# Minibinder variants against a bacterial DUF503 domain-containing protein

The target is a DUF503 domain-containing protein from bacteria.

Target sequence: MVVGVSRVDIFFPENHSLKDKRQMLRKVIEKTRAKFNISMIEVDQSNLWQRARIGFTVAGVRQDHVNKVIENVHEYMESLYLGEVIDTSSEIIVIGNEI

Starting binder: SRAALLAYLLSGEARSVVLEKARRVESSSRRKNGFTVEKVEEALSNGLSDALYRELLRGLSAAVDRFREEGRPELIAVAFGLMSYFIALRRALS

Co-folded model of the target and the binder:
């Protein structure tokens, strides 16, 4: 089994409160999860109104497939124009074939 | 309008404020983060390419991480203001 893990930093230039951030994050997460079979959450729940950090995971059989899904998720999040994607970091984890 | 916004963002007044804030972030950073005043000057004089835009935002976001760890919220506000400026400039140029 292969698991992809990705972290995405998003900046919201027009946010003026944590409520604004929560509303925008809800839209990003809900739309992205509706499009892709992934687990996605806010990580590092800071009090920064204008920057959020999102983590997601992709399960699959093949590394090339999991990498492709990660790339497609990043492109989709950029296409939403709900915030500015400013950085991404991804890692592939291979979990044994015995289970 | 888009043209009016662009004229303001590139005005002498806005340029002076942006460069002062850029100097504060650069001089206050203890580690290389990819953000330099030289890159800001390039953006203001020669244009904001996709590569330069991404470098500036990534460098500013890395600076925010360091300033948060160091307990320097005034510098976080400066860095966020610069990020907002370059996003607005990018949108006005596109």

Every structure and every effect on binding described here is a computed prediction, not a measurement.

1. The first step, L57R+R58H, is expected to reduce affinity sharply relative to the starting binder. In helix 4 of that binder, L57 rests against target I86, while R58 lies along target D87 and forms a salt bridge with it. The variant cannot be placed reliably on the target. Putting a charge against a hydrophobic side chain and giving up an ion pair could each contribute, and the starting binder remains the current lead.

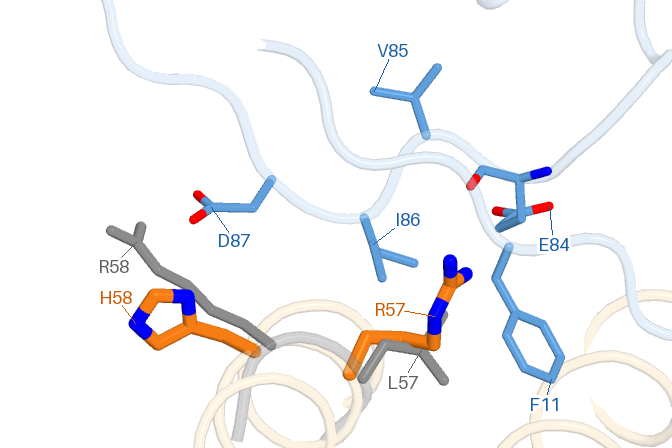
L57R+R58H laid onto the starting pose near target F11, E84, I86 and D87, with old side chains in gray, new ones in orange and target residues in blue. In every panel, a dashed line is a polar contact in that particular model; only those that persist from model to model count as bonds in the text.

2. D65A on its own is expected to reduce affinity greatly. Binder D65, also in helix 4, forms salt bridges with R51 and R53 on a target strand. Alanine has neither the charge nor the reach to pair with them, and no dependable binding pose emerges. This suggests that the aspartate anchors the binder against the arginines, and it stays.

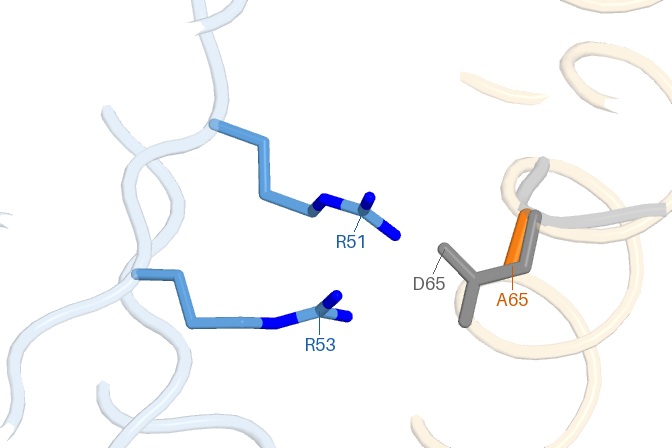
D65A superimposed on the starting pose, beside target R51 and R53.

3. With R68H+S84E, the expectation is enhanced affinity, and the variant becomes the current lead. Binder R68 pairs with target D44 but also sits near the like charges of target R51 and R53; the histidine instead hydrogen-bonds to target N47 and leans on L48. In helix 5, binder S84 only grazes target F11, P13 and Q50, whereas the glutamate packs against F11 and P13 and hydrogen-bonds to Q50. Binder V64 also gains contact with target L48, and binder F80 with target W49. Reduced repulsion and fuller packing are both plausible causes, so neither swap takes sole credit.

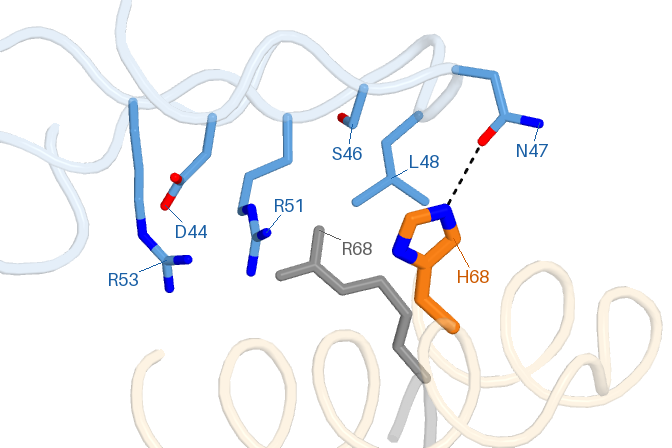
R68H among target D44, S46, N47, L48, R51 and R53.

4. L57M is expected to enhance affinity and is carried forward. Leucine and methionine both lie against target I86, so the contacts do not explain the gain. The unbranched, more flexible methionine may simply fit this hydrophobic spot more comfortably.

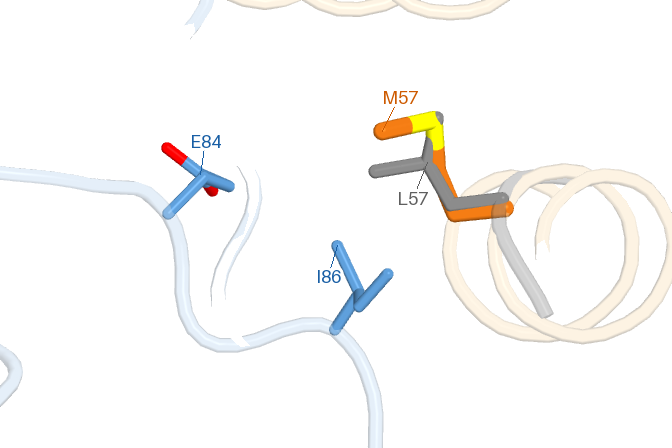
L57M next to target E84 and I86.

5. Expected affinity is about the same after A7E, and the swap is not kept. Position 7 is in binder helix 1, where neither side chain makes lasting contact with the target. The hydrogen bond from binder H68 to target N47 disappears in this model, which suggests that this bond is not essential.

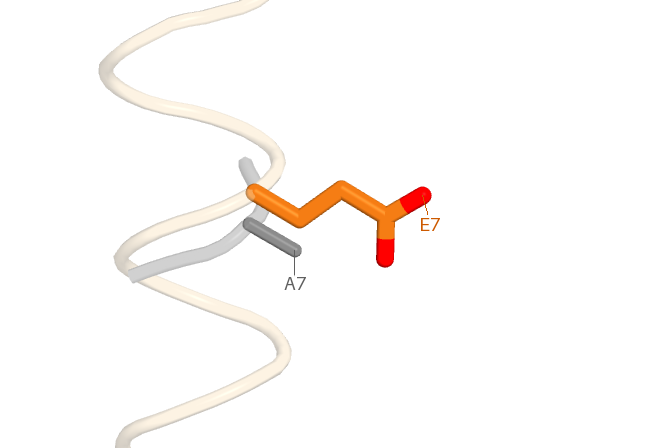
A7E on the binder, with no target residue near enough to be drawn.

6. H68N+F80T is expected to reduce affinity by a wide margin, so the current lead stands. Binder F80, in helix 5, nestles among target F11, L48, W49, Q50 and R51, but the small threonine reaches only F11. Binder N68 still touches target L48 without bonding to N47. Also lost are the salt bridge from binder D65 to target R53 and the packing of binder V64 and I76 against target L48 and W49, respectively. Removing the aromatic ring probably hollows out the interface, although this step does not isolate it.

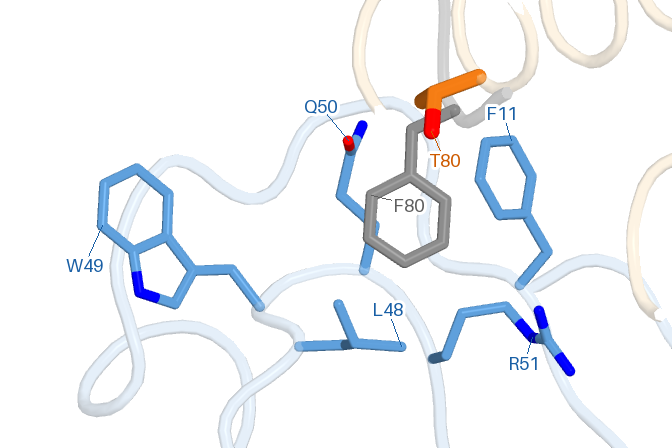
F80T with target F11, L48, W49, Q50 and R51.

7. A77I is expected to leave affinity essentially unchanged. Alanine at this helix 5 position already touches W49 in a target loop, and isoleucine meets the same residue. The extra hydrophobic bulk appears to be tolerated without finding a new partner, and the current lead keeps its alanine.

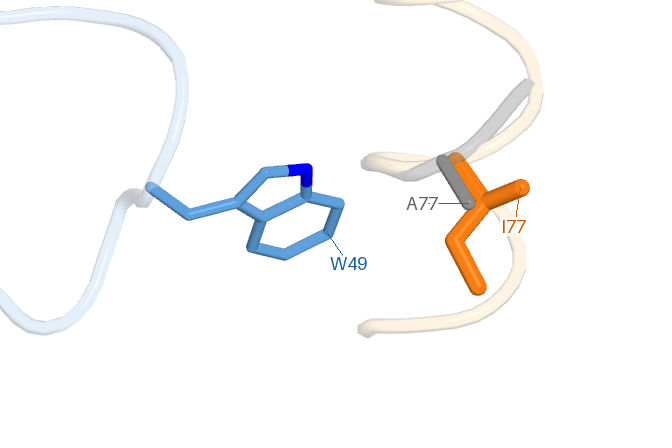
A77I beside target W49.

8. Reduced affinity is expected from Y53M+H68R, and neither swap is retained. Binder Y53, in helix 4, hydrogen-bonds to target E84, which methionine hardly reaches. Back at position 68, arginine recovers the salt bridge to target D44 and contacts S46 and L48, but again brings its positive charge close to target R51. Binder A77 also loses touch with target W49. The missing hydrogen bond, the renewed repulsion or both could account for the decline.

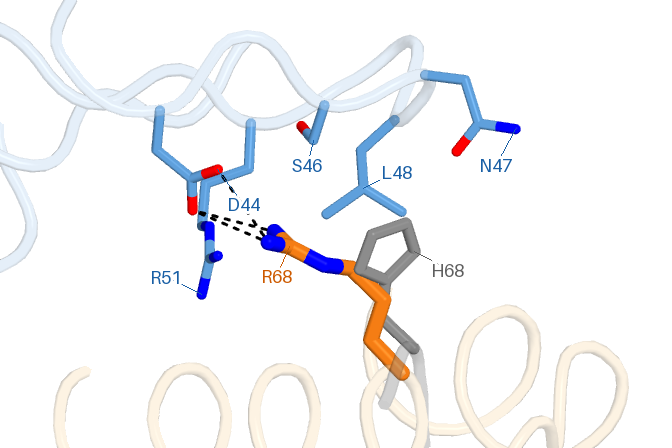
H68R with target D44, S46, N47, L48 and R51.

9. S61N+H68E makes little difference to expected affinity. Binder S61, in helix 4, hydrogen-bonds to target R51, including through the backbone; asparagine preserves this, adds a bond to target D9 and packs against I86. Binder E68 stays on target L48 and trades the N47 bond for a salt bridge with R51. Meanwhile, binder V64 parts from target L48, and binder I76 and A77 from target W49. The polar gains may be offset by the lost packing, and the current lead is unchanged.

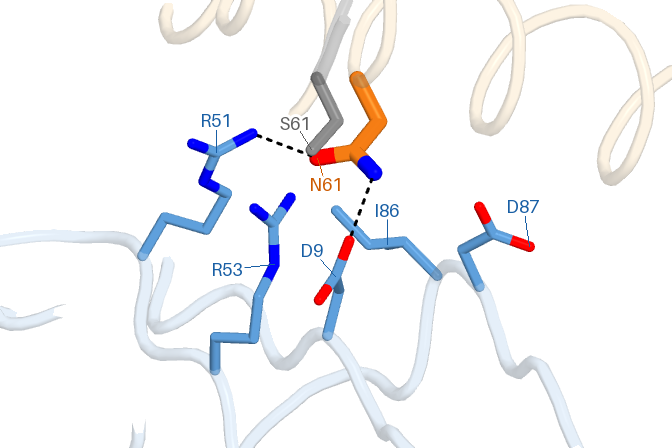
S61N surrounded by target D9, R51, R53, I86 and D87.

10. A large reduction in affinity is expected for R58W+E84D, which is set aside. The variant has no trustworthy pose, so only the old contacts offer clues. Tryptophan cannot replace the salt bridge from binder R58 to target D87. Aspartate keeps the charge of binder E84 but is shorter, and may fall short of target F11, P13 and Q50. R58 is also replaced in step 1 with a similar result, though in neither case alone.

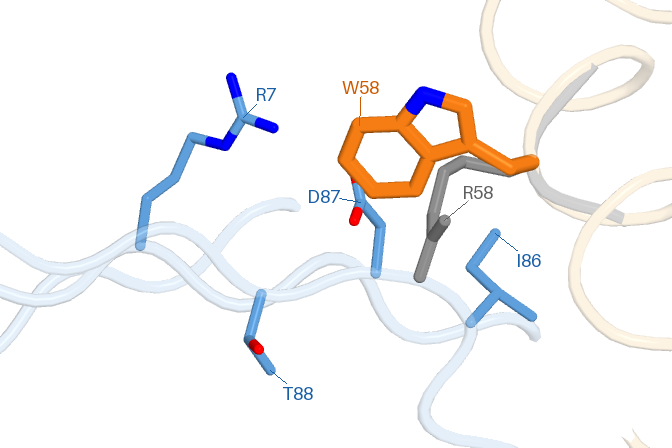
R58W laid onto the current lead's pose, near target R7, I86, D87 and T88.

11. L44F+E84A is expected to reduce affinity and is not adopted. Position 44, in binder helix 3, has no persistent target contact with either side chain. At binder position 84, alanine merely brushes target F11 and P13 and cannot make the glutamate's hydrogen bond to Q50. The bond from binder H68 to target N47 also goes. Losing the glutamate is the likelier cause, consistent with step 3, but an effect of L44F on the binder's own fold cannot be excluded.

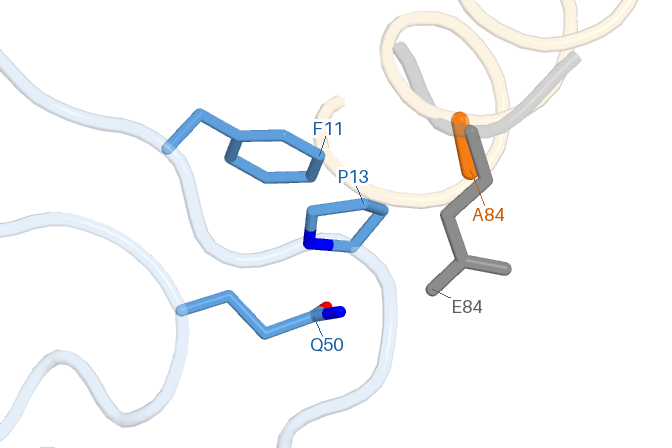
Binder E84A facing target F11, P13 and Q50.

12. The single swap D65Y is expected to reduce affinity severely. A bulky, neutral ring replaces the carboxylate that pairs with target R51 and R53, and the modelled complex has no reliable arrangement. Tyrosine can stack against arginine in other settings, but there is no sign that it compensates here. Together with step 2, this points to a need for negative charge, and D65 is retained.

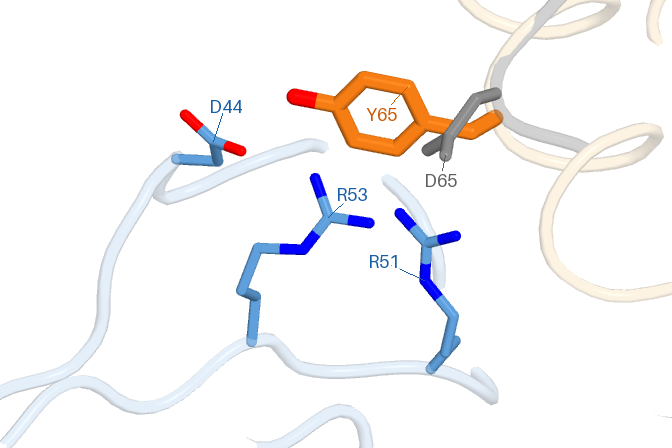
D65Y superimposed on the current lead's pose, with target D44, R51 and R53.

13. For D65E+H68E, expected affinity is greatly reduced, and the current lead holds. Binder E65 still forms salt bridges with target R51 and R53, while binder E68 touches target L48 but lacks the N47 bond. The backbone hydrogen bond between binder S61 and target R51 is lost, as is the contact of binder A77 with target W49. Since H68E is tolerated alongside S61N in step 9, the longer acid at 65 may be disturbing the fit. Repulsion between glutamates about one helical turn apart is another possibility.

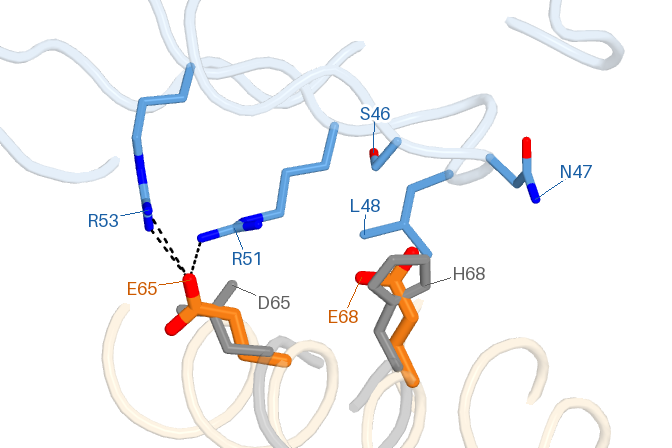
D65E+H68E with target S46, N47, L48, R51 and R53.

14. H68E+A77D is expected to reduce affinity, and both swaps are dropped. Binder E68 again keeps only the contact with target L48, and D77 no longer rests on target W49. Binder I76 and F80 lose W49 as well, and binder V64 loses target L48. Position 77 accepts alanine or isoleucine, so a charged group may be a poor neighbour for the tryptophan. However, some of the same packing is lost in step 9, and H68E may share responsibility.

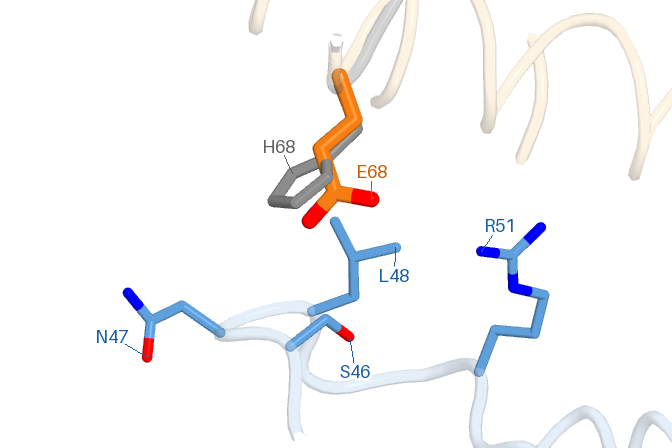
H68E near target S46, N47, L48 and R51.

15. V64F is expected to bring a steep reduction in affinity. The binder's valine, in helix 4, sits against target L48, directly beside D65 in the sequence. With phenylalanine, no convincing pose is found. The space probably suits a compact hydrophobic side chain and cannot take a ring, so valine stays.

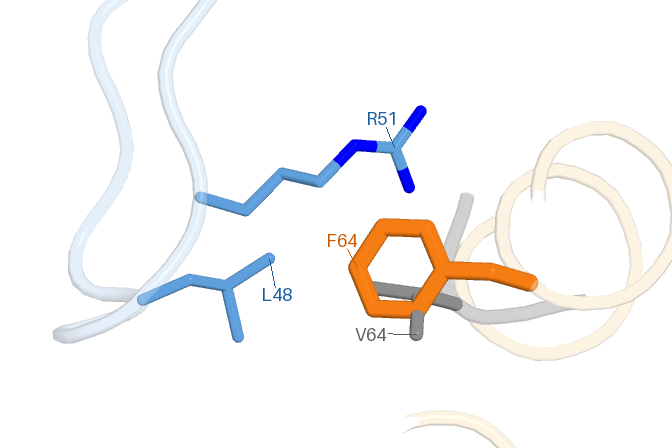
V64F laid onto the current lead's pose, beside target L48 and R51.

16. R15K+M83A is expected to reduce affinity substantially and is not carried forward. Position 15, in binder helix 2, keeps its charge and has no stable target contact before or after. Binder M83, in helix 5, spans target F11 and I86, whereas alanine touches only F11; binder A77 also comes away from target W49. A gap in the hydrophobic packing at 83 is the more plausible explanation, though the swaps are not tested separately.

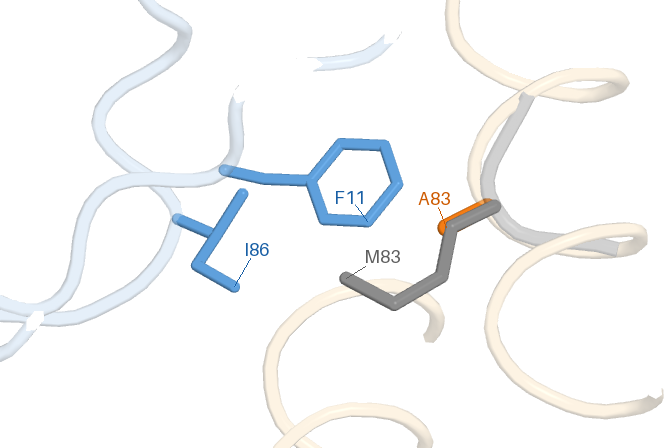
M83A with target F11 and I86.

17. Y53K+I87V is expected to enhance affinity, and both swaps join the current lead. Lysine at binder position 53 replaces the tyrosine's hydrogen bond to target E84 with a salt bridge. In helix 5, valine keeps the isoleucine's contacts with target F11, P13 and E84, and binder M57 now reaches F11 too. The charge pairing is an attractive explanation, but the smaller valine may also let its neighbours settle closer, so the credit belongs to the pair.

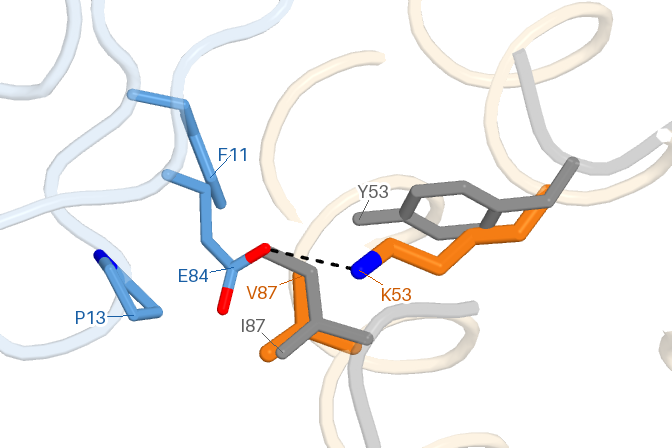
Y53K+I87V with target F11, P13 and E84.

The best design overall carries Y53K+L57M+R68H+S84E+I87V. Its expected affinity is far higher than that of the starting binder, and its interface is predicted with confidence.

Final binder: SRAALLAYLLSGEARSVVLEKARRVESSSRRKNGFTVEKVEEALSNGLSDALKRELMRGLSAAVDRFHEEGRPELIAVAFGLMEYFVALRRALS

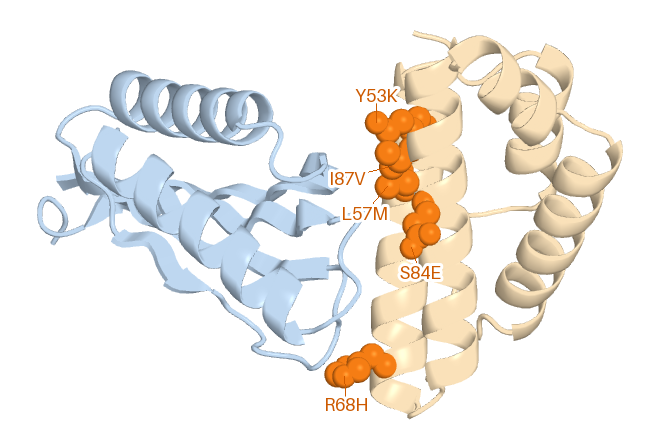
The whole final complex, with the target in pale blue, the binder in pale orange and the side chains that differ from the start as orange spheres.

The predictions favor a binder whose helices 4 and 5 match the charges on the target's strands while covering the nearby hydrophobic residues. The clearest preference is for aspartate at binder position 65, facing target R51 and R53, with a hydrogen-bonding serine or possibly asparagine at 61. The target's acidic residues are met by basic ones: in the final model, binder K53 and R91 pair with target E84, and binder R58 with target D87.

For packing, the favored binder places M57, M83 and V87 around target F11, with M83 extending to I86. The aromatic binder F80 links target F11 to the loop bearing L48 and W49, supported by binder V64 and I76. Histidine at binder position 68 meets target N47 and L48, and glutamate at binder position 84 reaches target F11 and Q50. Support for the choices at 57, 64 and 65 comes from single swaps; the rest depends on paired swaps or modelled contacts alone.

The predictions argue most directly against removing the charge at binder position 65 or putting a ring at 64. With less certainty, they also disfavor lengthening the acid at 65, shrinking 80, 83 or 84, replacing R58, placing a charge at 57 or 77, and bringing an arginine at 68 close to the target's own arginines.